Substitutions in a Nanobody Directed at the Gamma Subunit of Acetone Carboxylase

The most distinctive residue of the site studied here is a tryptophan, a broad aromatic side chain on a helix whose neighbours include small alanines. It belongs to the gamma subunit of acetone carboxylase from Mycobacteriaceae, part of an enzyme that converts acetone to acetoacetate. The binder is a nanobody, a single antibody domain that usually meets its target through three loops, CDR1, CDR2 and CDR3. The structures and the rankings below are all computed estimates, and only experiments could confirm them.

Target sequence: MSEYAALAKKWVEVTEKVAAGAWDGIECPKNADADVLIEIRKQRTGTDDARFEYWIHCPRCGAEIYFHSKDHYRPVPHSAD

Starting nanobody sequence: QVQLVESGGGLVQAGGSLRLSCAASGRTDDLYTMGWFRQAPGKEREIVGAIILFIPFPYYADSVRGRVTISRDYAQNTVYLQMNSLKPEDTAVYYCAASTRILTDDEFGPENFDYWGQGTQVTVSS

Folding the sequences together gives this model.
Amino acid sequence: MSEYAALAKKWVEVTEKVAAGAWDGIECPKNADADVLIEIRKQRTGTDDARFEYWIHCPRCGAEIYFHSKDHYRPVPHSAD
Amino acid sequence: QVQLVESGGGLVQAGGSLRLSCAASGRTDDLYTMGWFRQAPGKEREIVGAIILFIPFPYYADSVRGRVTISRDYAQNTVYLQMNSLKPEDTAVYYCAASTRILTDDEFGPENFDYWGQGTQVTVSS
Repeated sequence: MSEYAALAKKWVEVTEKVAAGAWDGIECPKNADADVLIEIRKQRTGTDDARFEYWIHCPRCGAEIYFHSKDHYRPVPHSAD
Repeated sequence: QVQLVESGGGLVQAGGSLRLSCAASGRTDDLYTMGWFRQAPGKEREIVGAIILFIPFPYYADSVRGRVTISRDYAQNTVYLQMNSLKPEDTAVYYCAASTRILTDDEFGPENFDYWGQGTQVTVSS
């Protein structure tokens, strides 16, 4: 498994914990002694009802993920194999 | 129901820089992987780099690592490919592609991408 794939897998696990509502103490994949932070903002997109934007980030290393979800409590990756 | 439109291709001298853009429209909520492919004459289409949802760092193919930067503007649904230190070997048609799946580096075959742009030509002269 490449270094890229190993870190990518850990970041997917972070998003799965966020989707499950288990936000406390999620360790940064690159910095185990730092926790990621999660912020959710409500926004409108096009003609649809309001959507949610998730910002998941590590303040230690600066890694960050932005994505939109139709479900405030379920950021769902469609490609879970 | 997703349209991808590339722009920014052209002729550039070796050592130069070029920035490609890919605007996505339609039902873009489920585009979990977006990336750039290229196809040189007589070669198969190959991945250049990708941005994957939930993964906070882009993937880059070894052949371009250190010379390209890929980024995404979520507000405009646009993905960019900044190419620097261009070489004649970089001459190709560059395609924007998107997948509704989260793909990793062993899954970047063209068959795993659901949507494709029409391509933009990049020509690097010596």

Residues are numbered sequentially along each chain as shown, not by an antibody scheme. On the target, the tryptophan is W11. Its helix also carries Y4, A5, A8, V12 and T15, the chain begins beside it with M1 and S2, and a strand from I65 to H68 lies close by. The site therefore offers nonpolar surface, exposed backbone and, at R51 and K70, positive charge. For the starting design the model gives no placement reliable enough to assign contacts.

The first trial combines two CDR2 substitutions, I52L+Y59R. What I52 and Y59 touch beforehand is unknown, since the starting pose is unreliable. The pair ranks worse, and the starting design remains the working design. The variant has no dependable pose either, so the contacts offer no explanation, and the two effects cannot be separated.

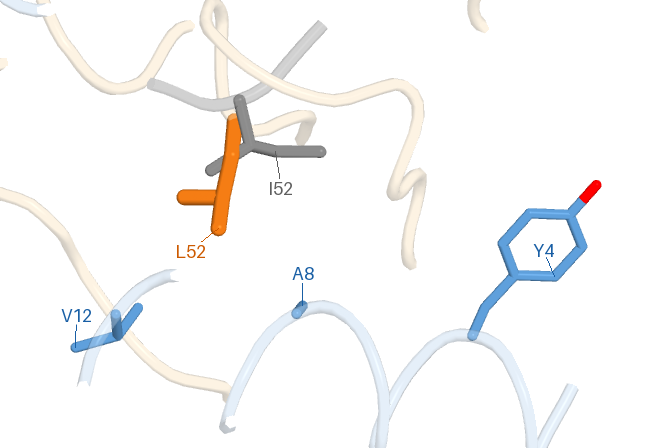
The binder substitution I52L, with the old side chain in gray, the new one in orange and target residues Y4, A8 and V12 in blue. The close-ups each come from a single predicted structure, whose polar contacts are dashed; the text goes by what most predictions agree on, which may be fewer bonds.

The second trial joins F57Y in CDR2 to D106E in CDR3, again without known contacts for the old residues. The pair is predicted to improve binding and becomes the working design. A confident pose now appears. Y57 lies against W11 and A63 of the target, with a hydrogen bond to W11 and another from its own backbone to Y4. The side chain of E106 hydrogen-bonds to the backbone of S2 and rests against M1 and A5. The added hydroxyl of tyrosine and the longer acid of glutamate may both contribute, but the trial does not divide the credit.

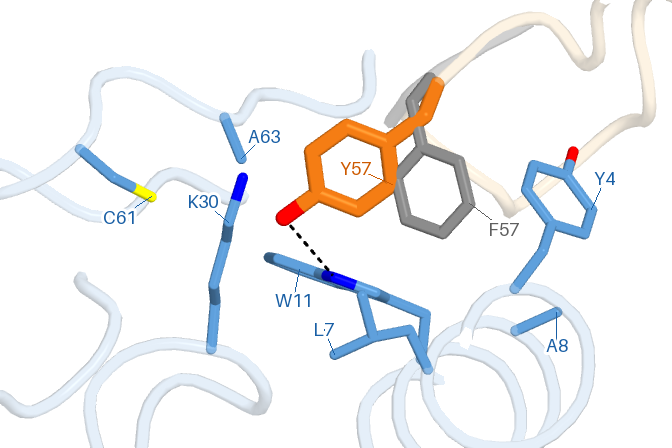
The binder substitution F57Y, drawn with target residues Y4, L7, A8, W11, K30, C61 and A63.

The third trial is F54N+Y59R, both in CDR2. In the working design F54 sits against T15 and F67 of the target, and Y59 against Y4. Predicted affinity decreases sharply, and the working design is kept. No reliable pose remains. Both substitutions exchange an aromatic ring for a polar or charged side chain, which probably suits these nonpolar contacts poorly, though the share of each is unresolved.

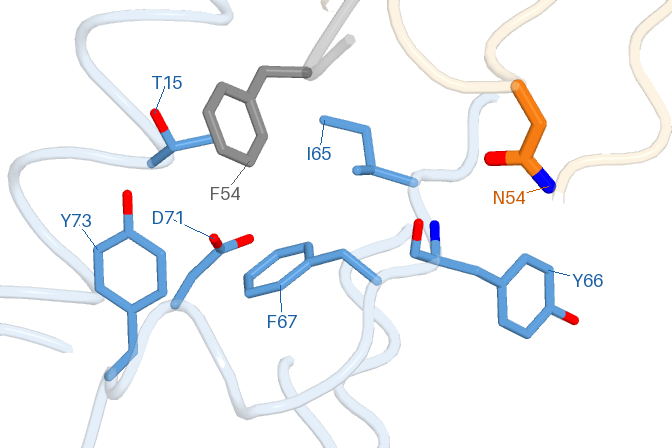
The binder substitution F54N, laid onto the earlier design's pose, with target residues T15, I65, Y66, F67, D71 and Y73.

The fourth trial tests E106Y alone. E106 contacts M1 and A5 and hydrogen-bonds through its side chain to the backbone of S2. The tyrosine variant ranks lower and is set aside, with no trustworthy contacts to report. Tyrosine lacks the negative charge of glutamate, and that loss is a plausible cause.

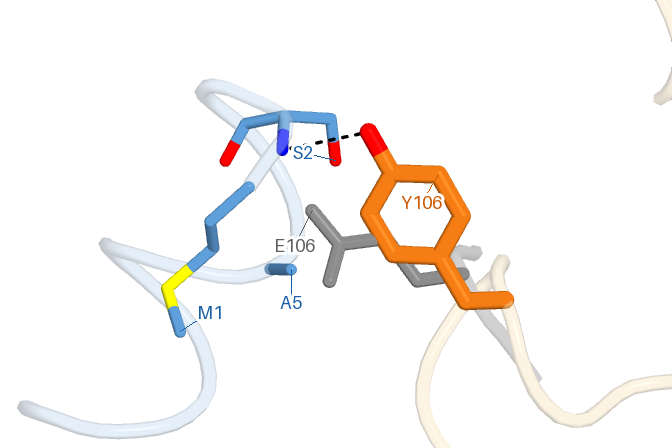
The binder substitution E106Y, drawn with target residues M1, S2 and A5.

The fifth trial, Y57F+E106Q, alters both residues introduced in the second. Y57 has its contacts with W11 and A63 and its hydrogen bonds to W11 and Y4, while E106 has its contacts around S2. The double variant is expected to hurt binding, and the working design stands. The interface is no longer modelled with confidence. Phenylalanine loses a hydroxyl and glutamine loses a charge, so either change could be responsible.

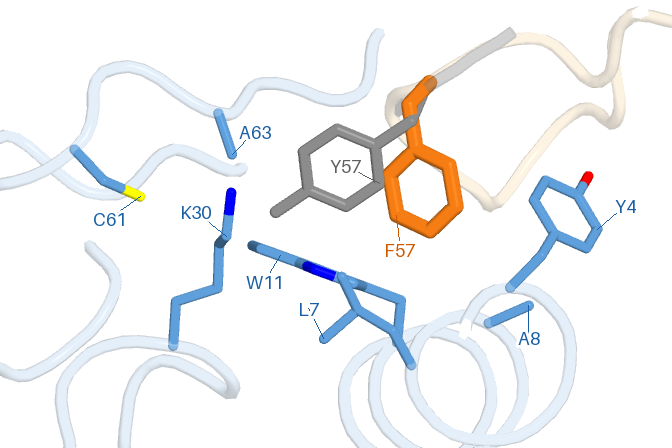
The binder substitution Y57F, drawn with target residues Y4, L7, A8, W11, K30, C61 and A63.

In the sixth trial Y57W is paired with T104L in CDR3. Y57 touches the target as before, and T104 rests on A5. This variant also ranks worse and is not carried forward. Its contacts cannot be read. Both new side chains are larger than the old ones, so crowding is possible, but the pairing leaves open which position matters.

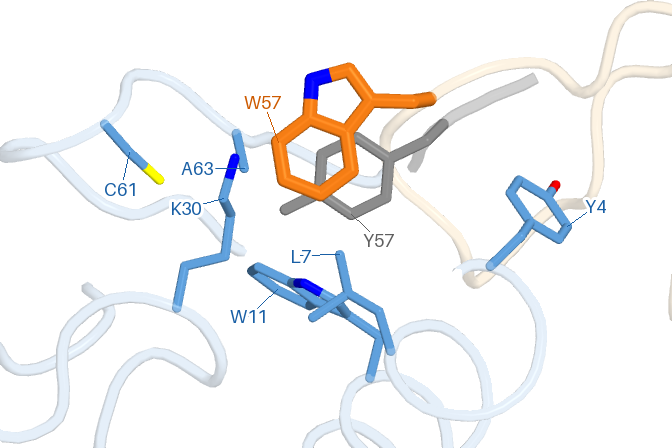
The binder substitution Y57W, drawn with target residues Y4, L7, W11, K30, C61 and A63.

The seventh trial is D105W, a single substitution in CDR3. D105 hydrogen-bonds to S2 and also contacts Y4. Binding is predicted to be strongly impaired, and the working design does not change. The model finds no firm placement for the variant. Tryptophan is far bulkier than aspartate, and the space beside S2 and Y4 may not accommodate it.

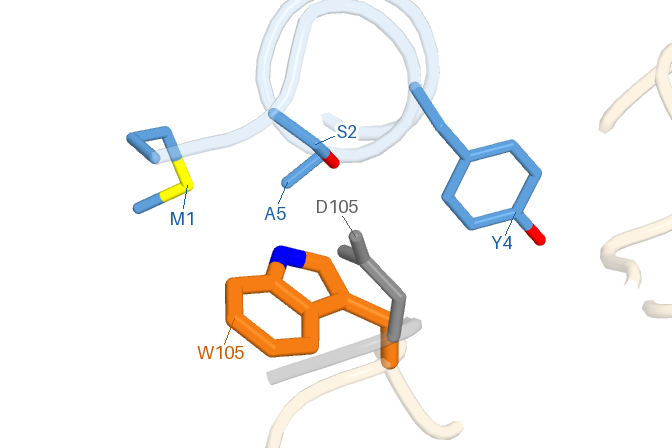
The binder substitution D105W, drawn with target residues M1, S2, Y4 and A5.

The eighth trial turns to CDR1 with D29E. D29 forms a salt bridge with K70 of the target. The substitution leaves the ranking essentially level, and the working design is retained. E29 gives up the bridge and makes only a marginal contact with R51. Both residues are acidic and both positions on the target are basic, so a general attraction of charge may matter more here than one exact partner.

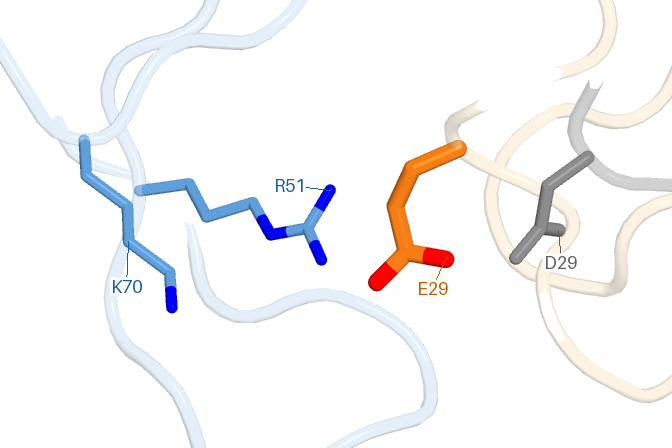
The binder substitution D29E, drawn with target residues R51 and K70.

The ninth trial, Y59I, examines position 59 on its own. Y59 lies against Y4 of the target. The isoleucine variant ranks much lower, so tyrosine stays. No dependable contacts survive in the model. Isoleucine is nonpolar but has no aromatic ring, which suggests that the ring itself is useful beside Y4.

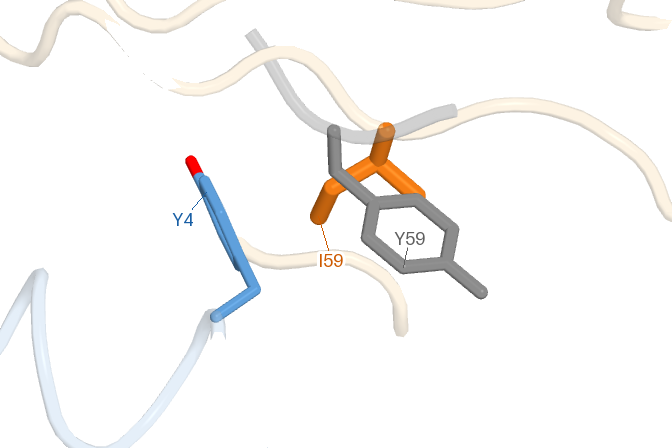
The binder substitution Y59I, drawn with target residue Y4.

The tenth trial combines P56R in CDR2 with D105I in CDR3. P56 touches W11, A63, E64 and I65, while D105 keeps its hydrogen bond to S2 and its contact with Y4. Predicted affinity decreases by a large margin, and the pair is dropped. Neither new residue has a reliable position. Isoleucine, like tryptophan before it, is bulkier than aspartate, which may be enough to disturb position 105; the part played by P56R remains unknown.

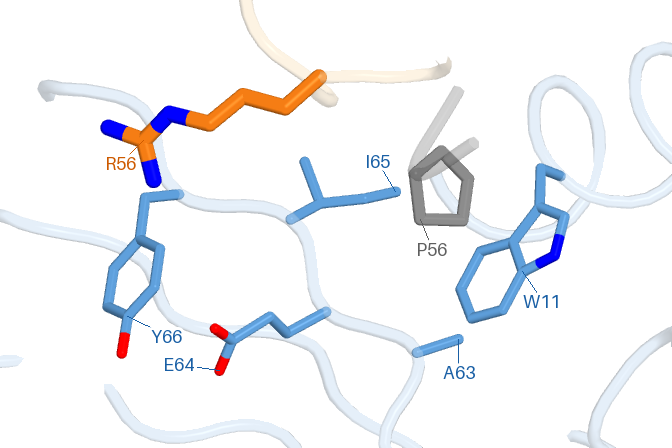
The binder substitution P56R, laid onto the earlier design's pose, with target residues W11, A63, E64, I65 and Y66.

The eleventh trial returns to position 106 with E106K, replacing the side chain that contacts M1 and A5 and hydrogen-bonds to the backbone of S2. The variant ranks lower, and glutamate is kept. Its interface cannot be assigned confidently. Lysine reverses the charge, in keeping with the idea that an acid is preferred here.

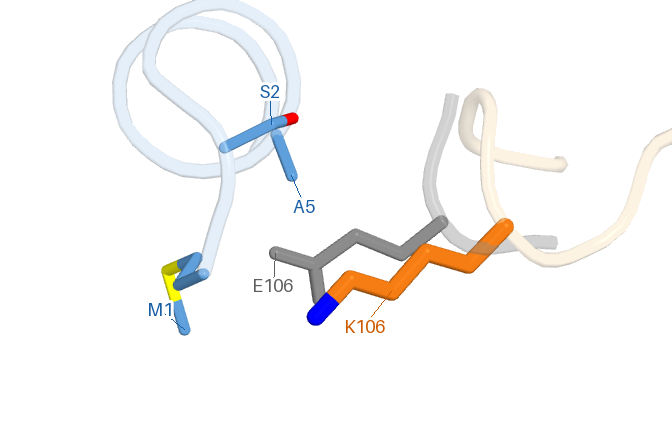
The binder substitution E106K, drawn with target residues M1, S2 and A5.

The twelfth trial places a nonpolar side chain at the same position, E106M, against the same contacts with M1, A5 and S2. It is predicted to impair binding, and the working design continues unaltered. Again there is no firm pose. Methionine can still make nonpolar contact but has no charge and is a poor replacement for a carboxylate in hydrogen bonding.

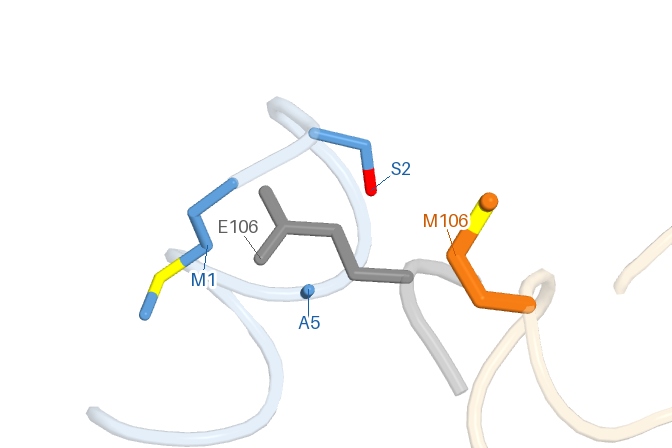
The binder substitution E106M, drawn with target residues M1, S2 and A5.

The thirteenth trial is I102H+T104R, both in CDR3. I102 only grazes V12 of the target, and T104 rests on A5. The double variant ranks far worse and is rejected. No contacts can be assigned with confidence. Arginine brings bulk and charge next to a small nonpolar alanine, a likely source of trouble, but the contribution of I102H is not isolated.

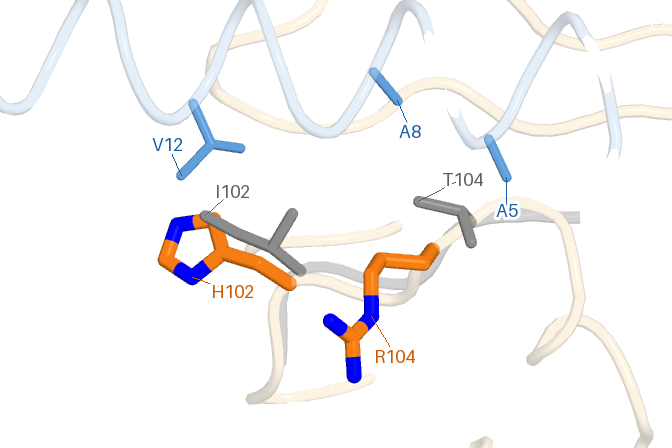
The binder substitutions T104R and I102H, laid onto the earlier design's pose, with target residues A5, A8 and V12.

The fourteenth trial is P56S alone. P56 touches W11, A63, E64 and I65. The substitution is predicted to improve binding by a large margin, and P56S joins the working design. S56 itself makes only slight contact with Y66 and H68, and the pose shifts. F54 gains contact with V12 and a backbone-to-backbone hydrogen bond with H68, and I55 gains contact with I65. In exchange, I55 leaves A8, Y57 leaves A63 and E106 leaves M1. Serine restricts the backbone less than proline, so the benefit may come from letting the neighbouring residues settle differently.

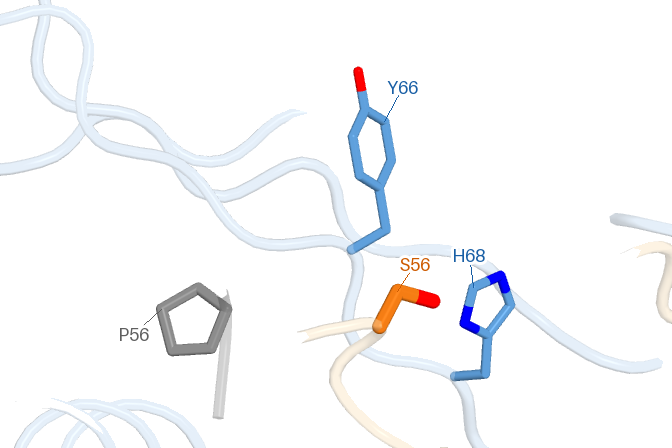
The binder substitution P56S, with the old binder laid onto the new pose, and target residues Y66 and H68.

The fifteenth trial is I55L in CDR2. I55 now lies against I65 and F67, and its backbone pairs with that of Y66. Leucine ranks far worse, and isoleucine remains. The variant has no reliable pose, so the contacts do not explain the size of the drop. The two side chains have the same atoms but branch differently, which hints at a demanding fit.

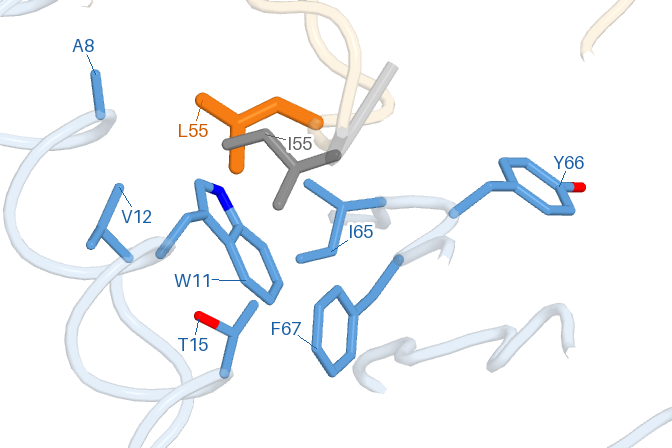
The binder substitution I55L, laid onto the earlier design's pose, with target residues A8, W11, V12, T15, I65, Y66 and F67.

The sixteenth trial, D105E, keeps the charge of a residue that hydrogen-bonds to S2 and contacts Y4. Binding is nevertheless expected to suffer greatly, and the substitution is not adopted. The model offers no dependable arrangement. Glutamate is one carbon longer than aspartate, so the shorter acid probably fits this position better.

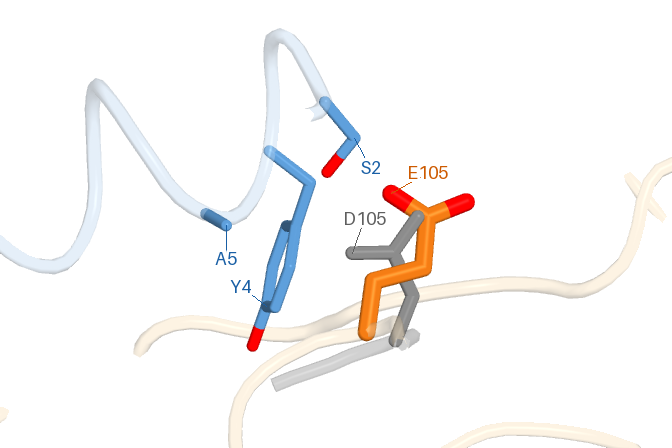
The binder substitution D105E, laid onto the earlier design's pose, with target residues S2, Y4 and A5.

The best design overall is therefore the one reached with P56S, which differs from the start by F57Y, D106E and P56S. It ranks far better than the starting design, and its modelled interface is confident.

Best nanobody sequence: QVQLVESGGGLVQAGGSLRLSCAASGRTDDLYTMGWFRQAPGKEREIVGAIILFISYPYYADSVRGRVTISRDYAQNTVYLQMNSLKPEDTAVYYCAASTRILTDEEFGPENFDYWGQGTQVTVSS

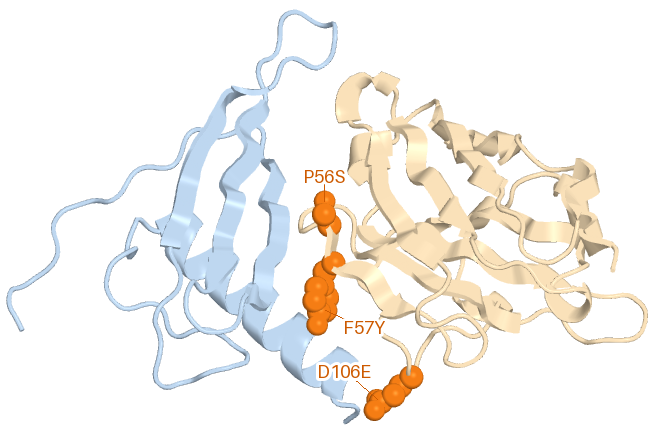
The whole final complex, with the target in pale blue, the binder in pale orange and the side chains that differ from the start as orange spheres.

In this model CDR2 carries the centre of the interface. The predictions favor isoleucine at 55, against I65 and F67, and tyrosine at 59, against Y4; leucine at 55 and isoleucine at 59 each cost much when tried alone. They also favor an aromatic residue at 54, near V12, T15 and F67, and tyrosine at 57, near Y4, A8, W11 and I65, although the alternatives there were tried only in pairs. At 56 a small, flexible serine is preferred to proline, apparently for what it allows its neighbours to do.

CDR3 serves the start of the target chain. Position 105 calls for aspartate specifically, since even glutamate is predicted to be much worse. Position 106 favors glutamate over tyrosine, lysine and methionine, while its advantage over aspartate was never separated from F57Y. Threonine at 104 fits beside Y4 and A5, and large replacements there look unwise, though they too were tested only in company. At the edge, D29 forms a salt bridge with R51 in the best design, and the earlier near-tie with glutamate suggests some tolerance as long as the residue is acidic. Overall, the predictions favor well-fitted nonpolar and aromatic side chains over the helix and strand, acids of the right length near S2, and no added bulk or positive charge at these CDR3 positions.